# Editing a minibinder against the IS150 protein InsJ-like domain

The target is the insertion element IS150 protein InsJ-like helix-turn-helix domain-containing protein from Pseudomonadota.

Target sequence: MSKRDAKAERLKQLGVLNPNPERVRAPWFQTGGFFDARDLVQVKYEMLRQVSLEGASKADAAALFGLSRPTFYQAEAAFARDGLAGLLPRQRGPKGAHKLKPEVMSFIEQHLEGDGQIHARMLALNLETELGVSVHPRSIERAMARKKKP

Starting minibinder: MSEKEKIKEKEKEMKDPFEKATYRILVGIDKKLEDKFKEVVKFIRKKYPNPDYLTNVELYELIKEWLEENQ

Co-folded model of the target and the binder:
């Protein structure tokens, strides 16, 4: 496996592989080297820098880096909240037989009254806010389905 | 000269994309860290003599590691 392919695999494992690297038009991503259109964290940070340092419009910056306006606003909000750390992948729950750690499951159980997807999204937000754990709402939904009792 | 123009001018002096990216992350964390740039690059190159294939996550974690060791 080439070093280039190994890097792409690590980006995929980290959850930050750009699915559409060909859409990045920024010139310094075209000349090769360290700036890699496959690296979504790098692409997002360089996009935000175009607005903050170069005075580009948000629409122009998103287009230059091949990202949608909703993606721009999500990155902007994450950066405003946590700086560069906000653009990094969050810690994921364990994979395999147990999807969520016991303390996360205990939190869910305390806040669960038995309703649908809106609760999962609110629980995911609360988990991130209170415990600093990033959990996808779908993971919460699966855990809720397993915990359902008559 | 504004702070933004000073940063842009310093970046133009850098020919190595790895060093340019490292500088951008470092000053993006805190502009006051600019004078630590050479130490940070030296630290990273000691661990990864050929850093060209580092992801941005890995690069940030290395910078964070240096910061934690050097306050």
């Amino acid at each position: 496996m080439s070093k280039r392919d190994a890097k792409a695999e690590r980006l995929k494992q980290l959850g930050v592989l750009n699915p559409n690297p060909e859409r990045v038009r920024a010139p310094w991503f075209q000349t090769g080297g360290f700036f890699d259109a496959r690296d979504l964290v790098q692409v997002k940070y360089e996009m935000l820098r175009q607005v903050s340092l170069e005075g580009a419009s948000k629409a122009d910056a998103a287009a230059l880096f091949g990202l949608s306006r909703p993606t721009f606003y999500q990155a902007e909000a994450a950066f405003a909240r946590d700086g560069l750390a906000g653009l990094l992948p969050r810690q994921r729950g364990p994979k395999g037989a147990h999807k969520l750690k016991p303390e996360v499951m205990s939190f869910i159980e305390q806040h669960l009254e038995g309703d649908g997807q809106i609760h999962a999204r609110m629980l995911a937000l609360n988990l991130e806010t209170e415990l600093g754990v990033s959990v996808h709402p779908r993971s919460i939904e699966r855990a809720m389905a397993r915990k359902k009792k008559p | 000269m504004s702070e933004k123009e000073k940063i842009k001018e310093k970046e133009k002096e850098m020919k190595d994309p790895f060093e340019k990216a490292t500088y951008r992350i470092l000053v993006g964390i805190d502009k006051k860290l600019e004078d630590k740039f050479k130490e940070v690059v030296k630290f990273i190159r000691k661990k990864y003599p050929n850093p060209d294939y580092l992801t941005n996550v890995e690069l940030y974690e290395l910078i964070k590691e240096w910061l934690e060791e050097n306050q």

Every structure and binding effect described here is predicted by computation, not measured.

## Round 1: P17V+K20I

After P17V+K20I, the predicted affinity for the target is far lower. In the binder's second helix, Pro17 rests against target Phe34 and Phe35, and Lys20 lies along the same Phe35. Val17 reaches only Phe35, while Ile20 has no steady partner. Lysine's long hydrocarbon stem may cover an aromatic ring that a shorter, branched side chain cannot reach. The starting design remains the running best.

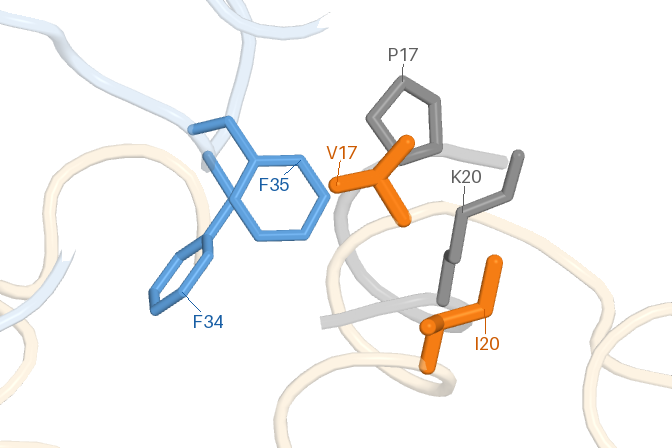
P17V+K20I beside target Phe34 and Phe35, with old side chains in gray, new ones in orange and target residues in blue. In every panel, a dashed line is a polar contact in that particular model; the text goes by what most predictions agree on, which may be fewer bonds.

## Round 2: E11D+Y60M

Against the target, the E11D+Y60M form is predicted to perform worse than the running best. Glu11, in the binder's first helix, forms a salt bridge with target Arg49, which the shorter aspartate hardly reaches. Tyr60, in the fourth helix, covers target Leu84, Ala85 and Leu88, whereas methionine keeps only Leu84. Either loss could explain the result.

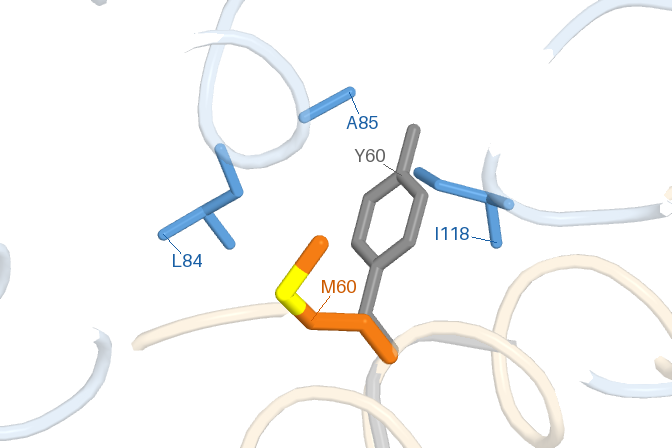
Y60M near target Leu84, Ala85 and Ile118, with the old binder laid onto the new pose.

## Round 3: A21F+Y53E

The A21F+Y53E variant's modelled grip on the target is far looser than before. Binder Ala21 sits against target Phe34 and Phe35, and phenylalanine trades the latter for target Tyr45. In the binder's loop, Tyr53 leans on target Lys3 and Arg4. Glutamate keeps the backbone hydrogen bond to target Arg10 and pairs with Lys3, but that exposed salt bridge may be a poor substitute for the ring's packing.

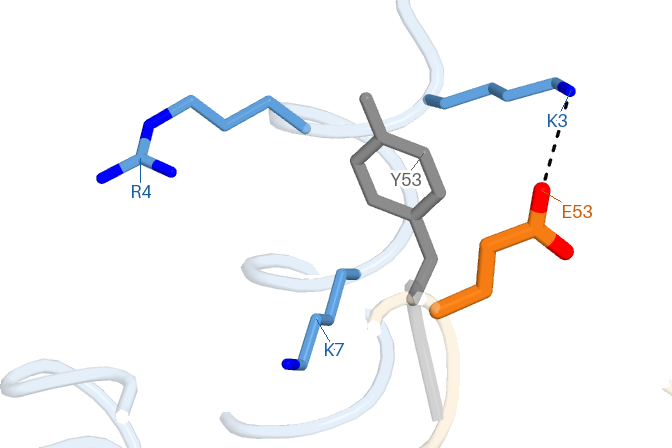
Y53E with target Lys3, Arg4 and Lys7.

## Round 4: A21W+R24Y

If we introduce A21W+R24Y, we see looser predicted binding. Binder Trp21 keeps alanine's partners, adds target Gln42, Tyr45 and Leu84, and hydrogen-bonds to target Glu46. One helical turn away, however, binder Arg24 gives up its salt bridge to Glu46 and its contacts with target Phe35 and Arg49, leaving a tyrosine that meets only Tyr45. The extra packing apparently does not repay those losses.

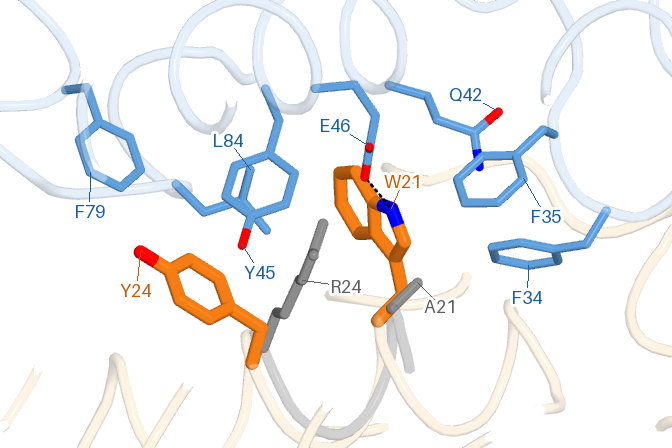
A21W+R24Y among target Phe34, Phe35, Gln42, Tyr45, Glu46 and Leu84, with the old binder superimposed on the new pose.

## Round 5: E65S+E68D

With E65S+E68D, predicted binding improves. Neither glutamate in the binder's fourth helix has a steady partner beforehand. Now Asp68 forms a salt bridge with target Arg121, and Ser65 grazes target His119 and Arg121, although binder Pro17 slips off target Phe34. The new charge pair is a plausible cause, but the edits are not tested separately. Both are carried forward into the running best.

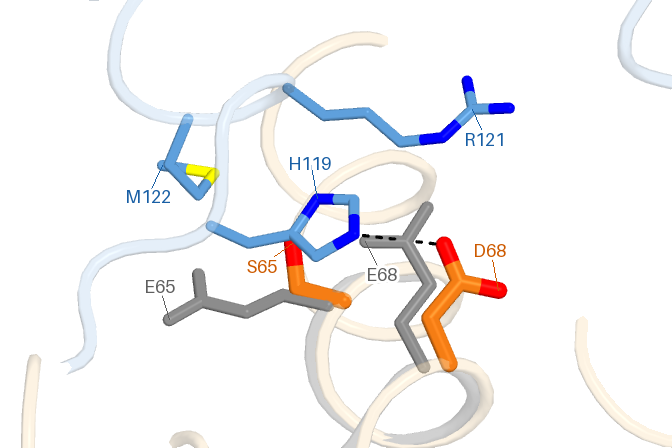
E65S+E68D near target His119, Arg121 and Met122, with the old binder laid onto the new pose.

## Round 6: K47F+D52E

After K47F+D52E, the computed affinity is lower. Lys47, in the binder's third helix, pairs with target Asp115. Phenylalanine exchanges that salt bridge for contact with target His119 and Met122. Binder position 52 only brushes target Lys7 and Phe34 with either acid, so the lost charge pair is the more visible explanation.

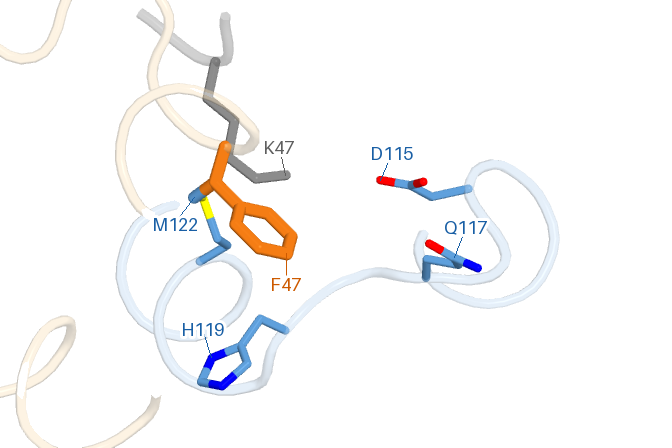
K47F with target Asp115, Gln117, His119 and Met122.

## Round 7: Y48R+Y53Q

The Y48R+Y53Q form is expected to perform worse than the running best. Both edits remove rings from the binder's loop. Tyr48 has only a glancing contact with target Met122, and arginine finds no lasting partner. Binder Gln53 retains target Lys3 and the backbone bond to Arg10 but loses Arg4. A flat ring probably suits the long stems of these basic residues better.

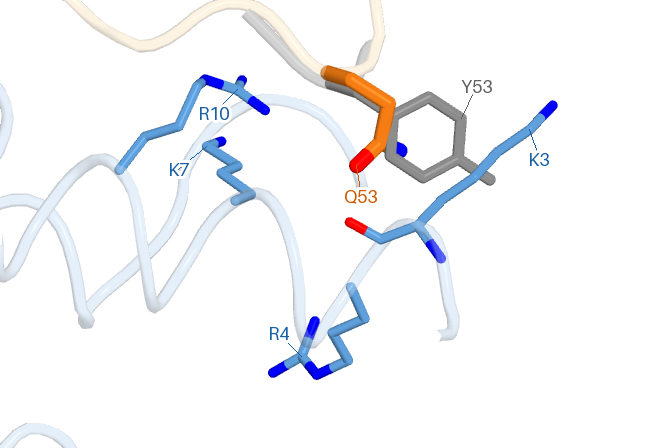
Y53Q with target Lys3, Arg4, Lys7 and Arg10.

## Round 8: K4T+G28V

The K4T+G28V variant's predicted grip is much looser than before. Binder Lys4 hydrogen-bonds to the backbone of target Ser52 and lies against Leu53, and threonine keeps only the Leu53 contact. In the binder's second helix, Gly28 scarcely meets target Tyr45, while valine reaches target Phe79. Binder Val57 also leaves target Pro89. The lost hydrogen bond or valine's branched bulk could be responsible.

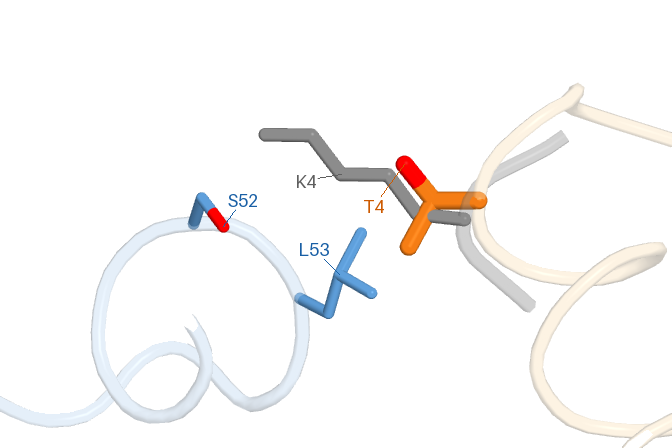
K4T beside target Ser52 and Leu53.

## Round 9: K8L+Y60M

If we introduce K8L+Y60M, modelled binding becomes far looser. Binder Leu8 touches target Leu53 and Glu54 but cannot reproduce lysine's salt bridge to that glutamate. Binder Met60 again holds target Leu84 while losing Ala85 and Leu88. The pose shifts, perhaps because anchors on separate helices are disturbed together.

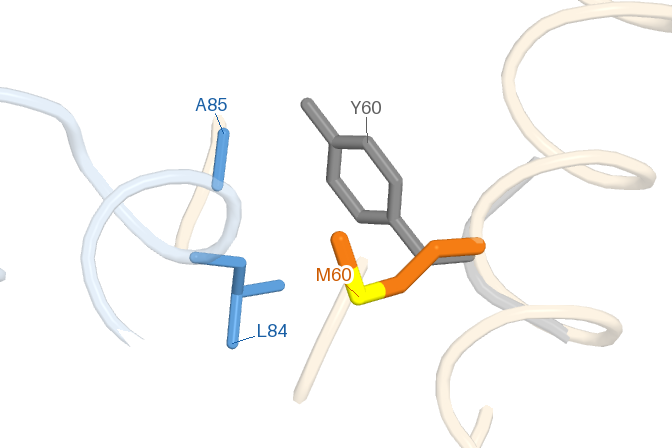
Y60M by target Leu84 and Ala85, with the old binder superimposed on the new pose.

## Round 10: F18W+Y60L

With F18W+Y60L, predicted binding weakens sharply. Binder position 18 meets target Phe34 with either ring, so tryptophan's size brings no new partner. Binder Leu60 keeps target Leu84 and Leu88 but loses Ala85, and the binder settles into a different pose. Both replacements are hydrophobic, which suggests that shape also matters at one or both sites.

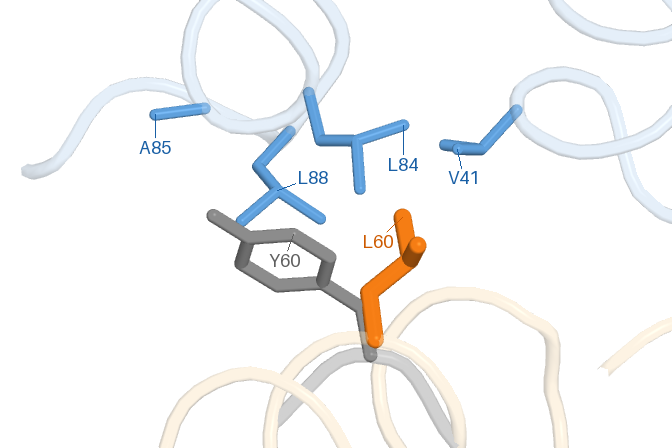
Y60L with target Val41, Leu84, Ala85 and Leu88.

## Round 11: Y60F+K64Y

After Y60F+K64Y, the expected affinity is lower. Binder Phe60 preserves tyrosine's contacts with target Leu84, Ala85 and Leu88. A turn further along, binder Lys64 lies against target Arg121, and Tyr64 loses that contact. The cost may come from this loss or from the missing hydroxyl at position 60.

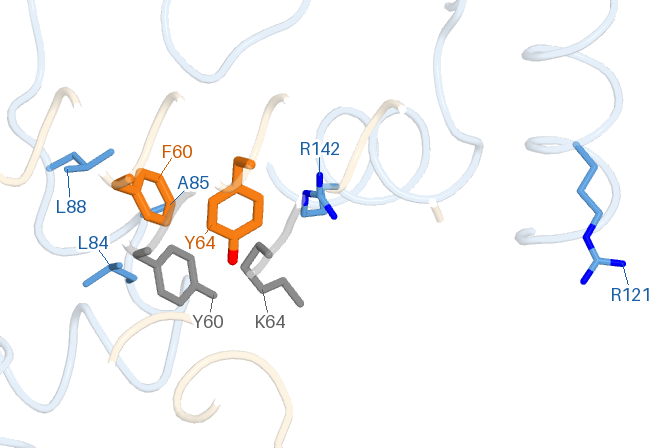
Y60F+K64Y with target Leu84, Ala85, Leu88, Arg121 and Arg142.

## Round 12: K4E+Y60F

Against the target, the K4E+Y60F form is computed to perform worse than the running best. Binder Glu4 loses both target Ser52 and Leu53, and a carboxylate cannot donate the hydrogen bond that lysine offers to a backbone carbonyl. Binder Phe60 keeps target Leu84 and Ala85 but this time misses Leu88, so either edit may contribute.

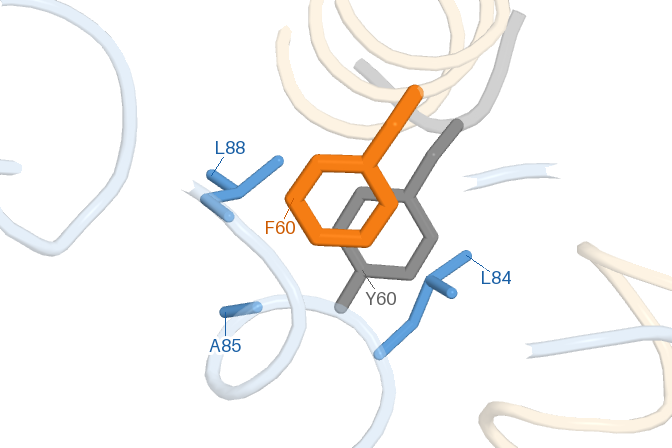
Y60F against target Leu84, Ala85 and Leu88.

## Round 13: Y53M+D68P

The Y53M+D68P variant's modelled grip is far looser than before. Binder Met53, like glutamine earlier, keeps target Lys3 and Arg10 but loses Arg4. Binder Pro68 removes the salt bridge to target Arg121, and the pose moves. Proline lacks a backbone amide hydrogen, so it may also unsettle the end of the fourth helix.

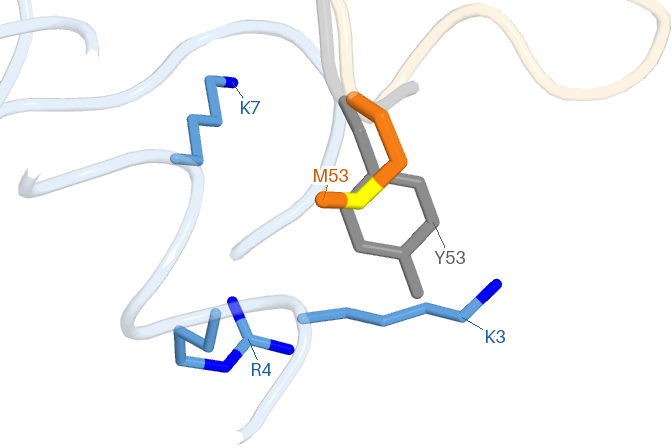
Y53M with target Lys3, Arg4 and Lys7.

## Round 14: G28A+N56F

If we introduce G28A+N56F, we see tighter predicted binding. The methyl group of binder Ala28 meets target Tyr45 and Leu84. Phe56, at the start of the binder's fourth helix, reaches those same residues while keeping asparagine's contacts with target Val41 and Gln42 and its backbone bond to Asp39. Together the edits appear to fill out a hydrophobic patch, and alanine may also steady its helix.

Elsewhere, binder Asp52 gains contacts with target Lys7, Gly33 and Phe34, but it does so in some losing variants too. Binder Tyr60 lets go of target Ala85. Both edits join the running best.

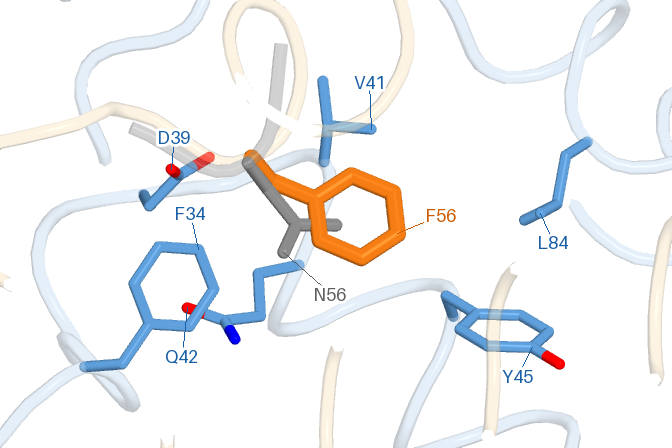
N56F among target Phe34, Asp39, Val41, Gln42, Tyr45 and Leu84.

## Round 15: R24H+N50D

With R24H+N50D, computed binding weakens greatly. Binder His24 still contacts target Tyr45 and Arg49, but offers Glu46 a hydrogen bond in place of arginine's salt bridge. In the binder's loop, Asp50 gains a salt bridge to target Lys3 where asparagine has no steady partner. The shorter, mostly neutral histidine seems the likelier source of the loss.

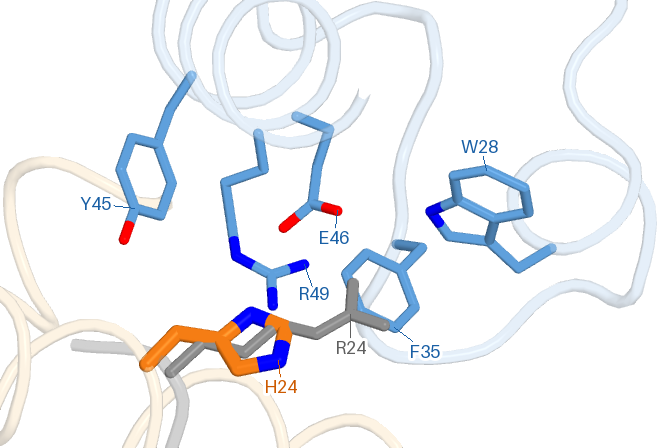
R24H with target Trp28, Phe35, Tyr45, Glu46 and Arg49.

## Round 16: K8L+R24H

After K8L+R24H, the predicted affinity is far lower. Binder Leu8 rests on target Leu53, and His24 on target Tyr45 and Arg49, but the salt bridges to target Glu54 and Glu46 are gone. The pose shifts, with binder Ala21 leaving target Phe35 and binder Tyr60 leaving target Leu84. These charge pairs may help hold the helices in register.

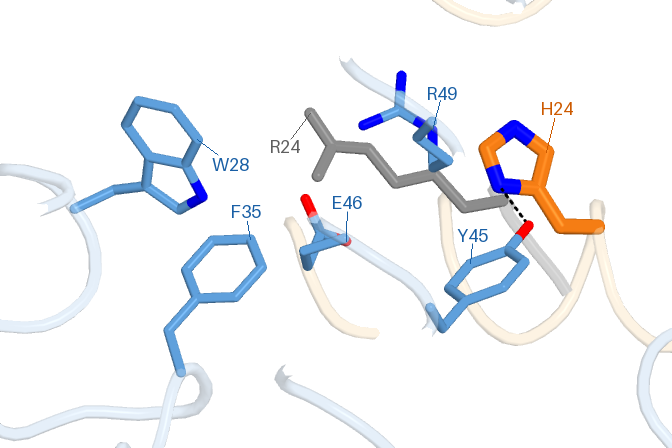
R24H near target Trp28, Phe35, Tyr45, Glu46 and Arg49.

## Round 17: L54A+K64E

The L54A+K64E form is predicted to perform far worse than the running best. Binder position 54 keeps its backbone bond to target Lys7. Binder Lys64 has no steady partner by now, and glutamate just skims target Arg138. Binder Asp52 loses its hydrogen bond to the backbone of target Phe34, but the contacts hardly explain so large a drop. Leucine may support the loop's shape.

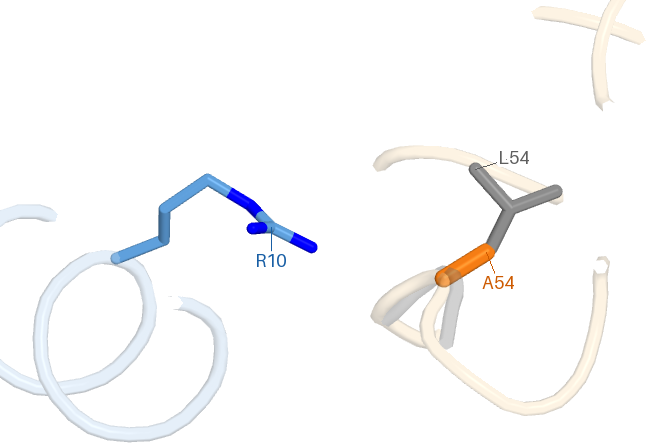
L54A near target Arg10, with the old binder laid onto the new pose.

## Round 18: N50D+V57I

The N50D+V57I variant's modelled grip is about as tight as before. Binder Asp50 again pairs with target Lys3. Binder Ile57 keeps valine's contacts with target Leu14 and Pro89 and adds Val16 and Val41. The added contacts bring no clear benefit, and neither edit is kept.

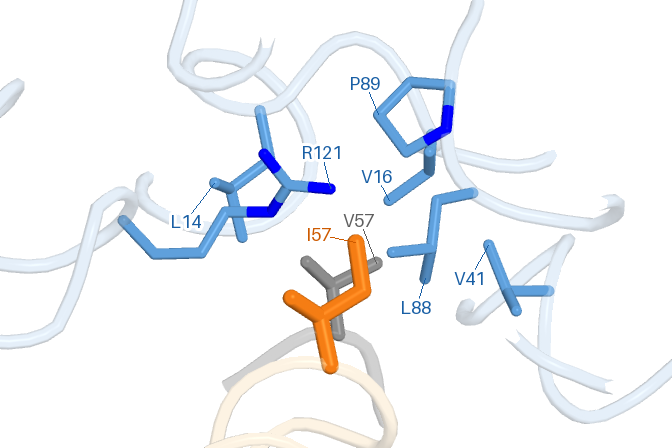
V57I among target Leu14, Val16, Val41, Leu88, Pro89 and Arg121.

## The final design: G28A+N56F+E65S+E68D

The best design overall combines the edits of rounds 5 and 14. It is predicted to bind better than the start, and its interface is modelled with confidence.

Final sequence: MSEKEKIKEKEKEMKDPFEKATYRILVAIDKKLEDKFKEVVKFIRKKYPNPDYLTFVELYELIKSWLDENQ

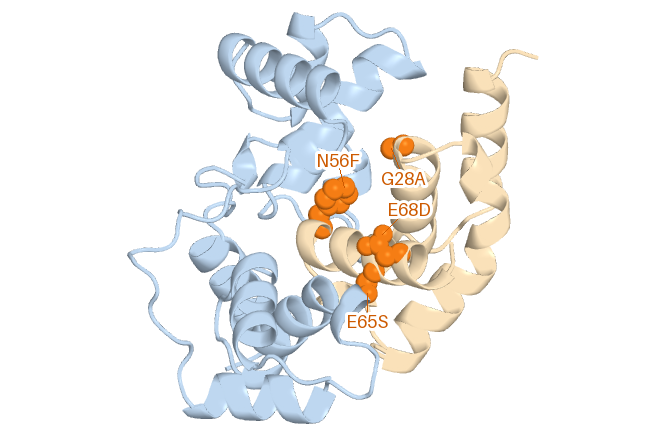
The whole final complex, with the target in pale blue, the binder in pale orange and side chains that differ from the start as orange spheres.

## What this target wants from a binder

Because the edits come in pairs, preferences at single positions are inferences. The predictions favor hydrophobic cover of target Val41, Tyr45, Leu84 and Leu88, supplied by a small Ala28 and aromatic Phe56 and Tyr60 on the binder. Over target Phe34 and Phe35, they favor keeping binder Pro17, Phe18, Lys20 and Ala21. In the binder's loop, they favor Leu54 and a Tyr53 ring lying along target Lys3 and Arg4.

Around this core, the predictions favor polar side chains that reach their partners: binder Lys4 to the backbone of target Ser52, and binder Lys8, Glu11 and Arg24 to target Glu54, Arg49 and Glu46, respectively. Binder Lys47 and the Ser65 and Asp68 pair are also favored, although their contacts are not steady features of the final model.

The changes to avoid, on these predictions, are shortening or neutralizing the polar anchors at binder positions 4, 8, 11 and 24, replacing Tyr53 or Tyr60, enlarging Ala21, and putting proline in the fourth helix. New contacts do not by themselves improve predicted binding, especially when an existing salt bridge is given up along the way.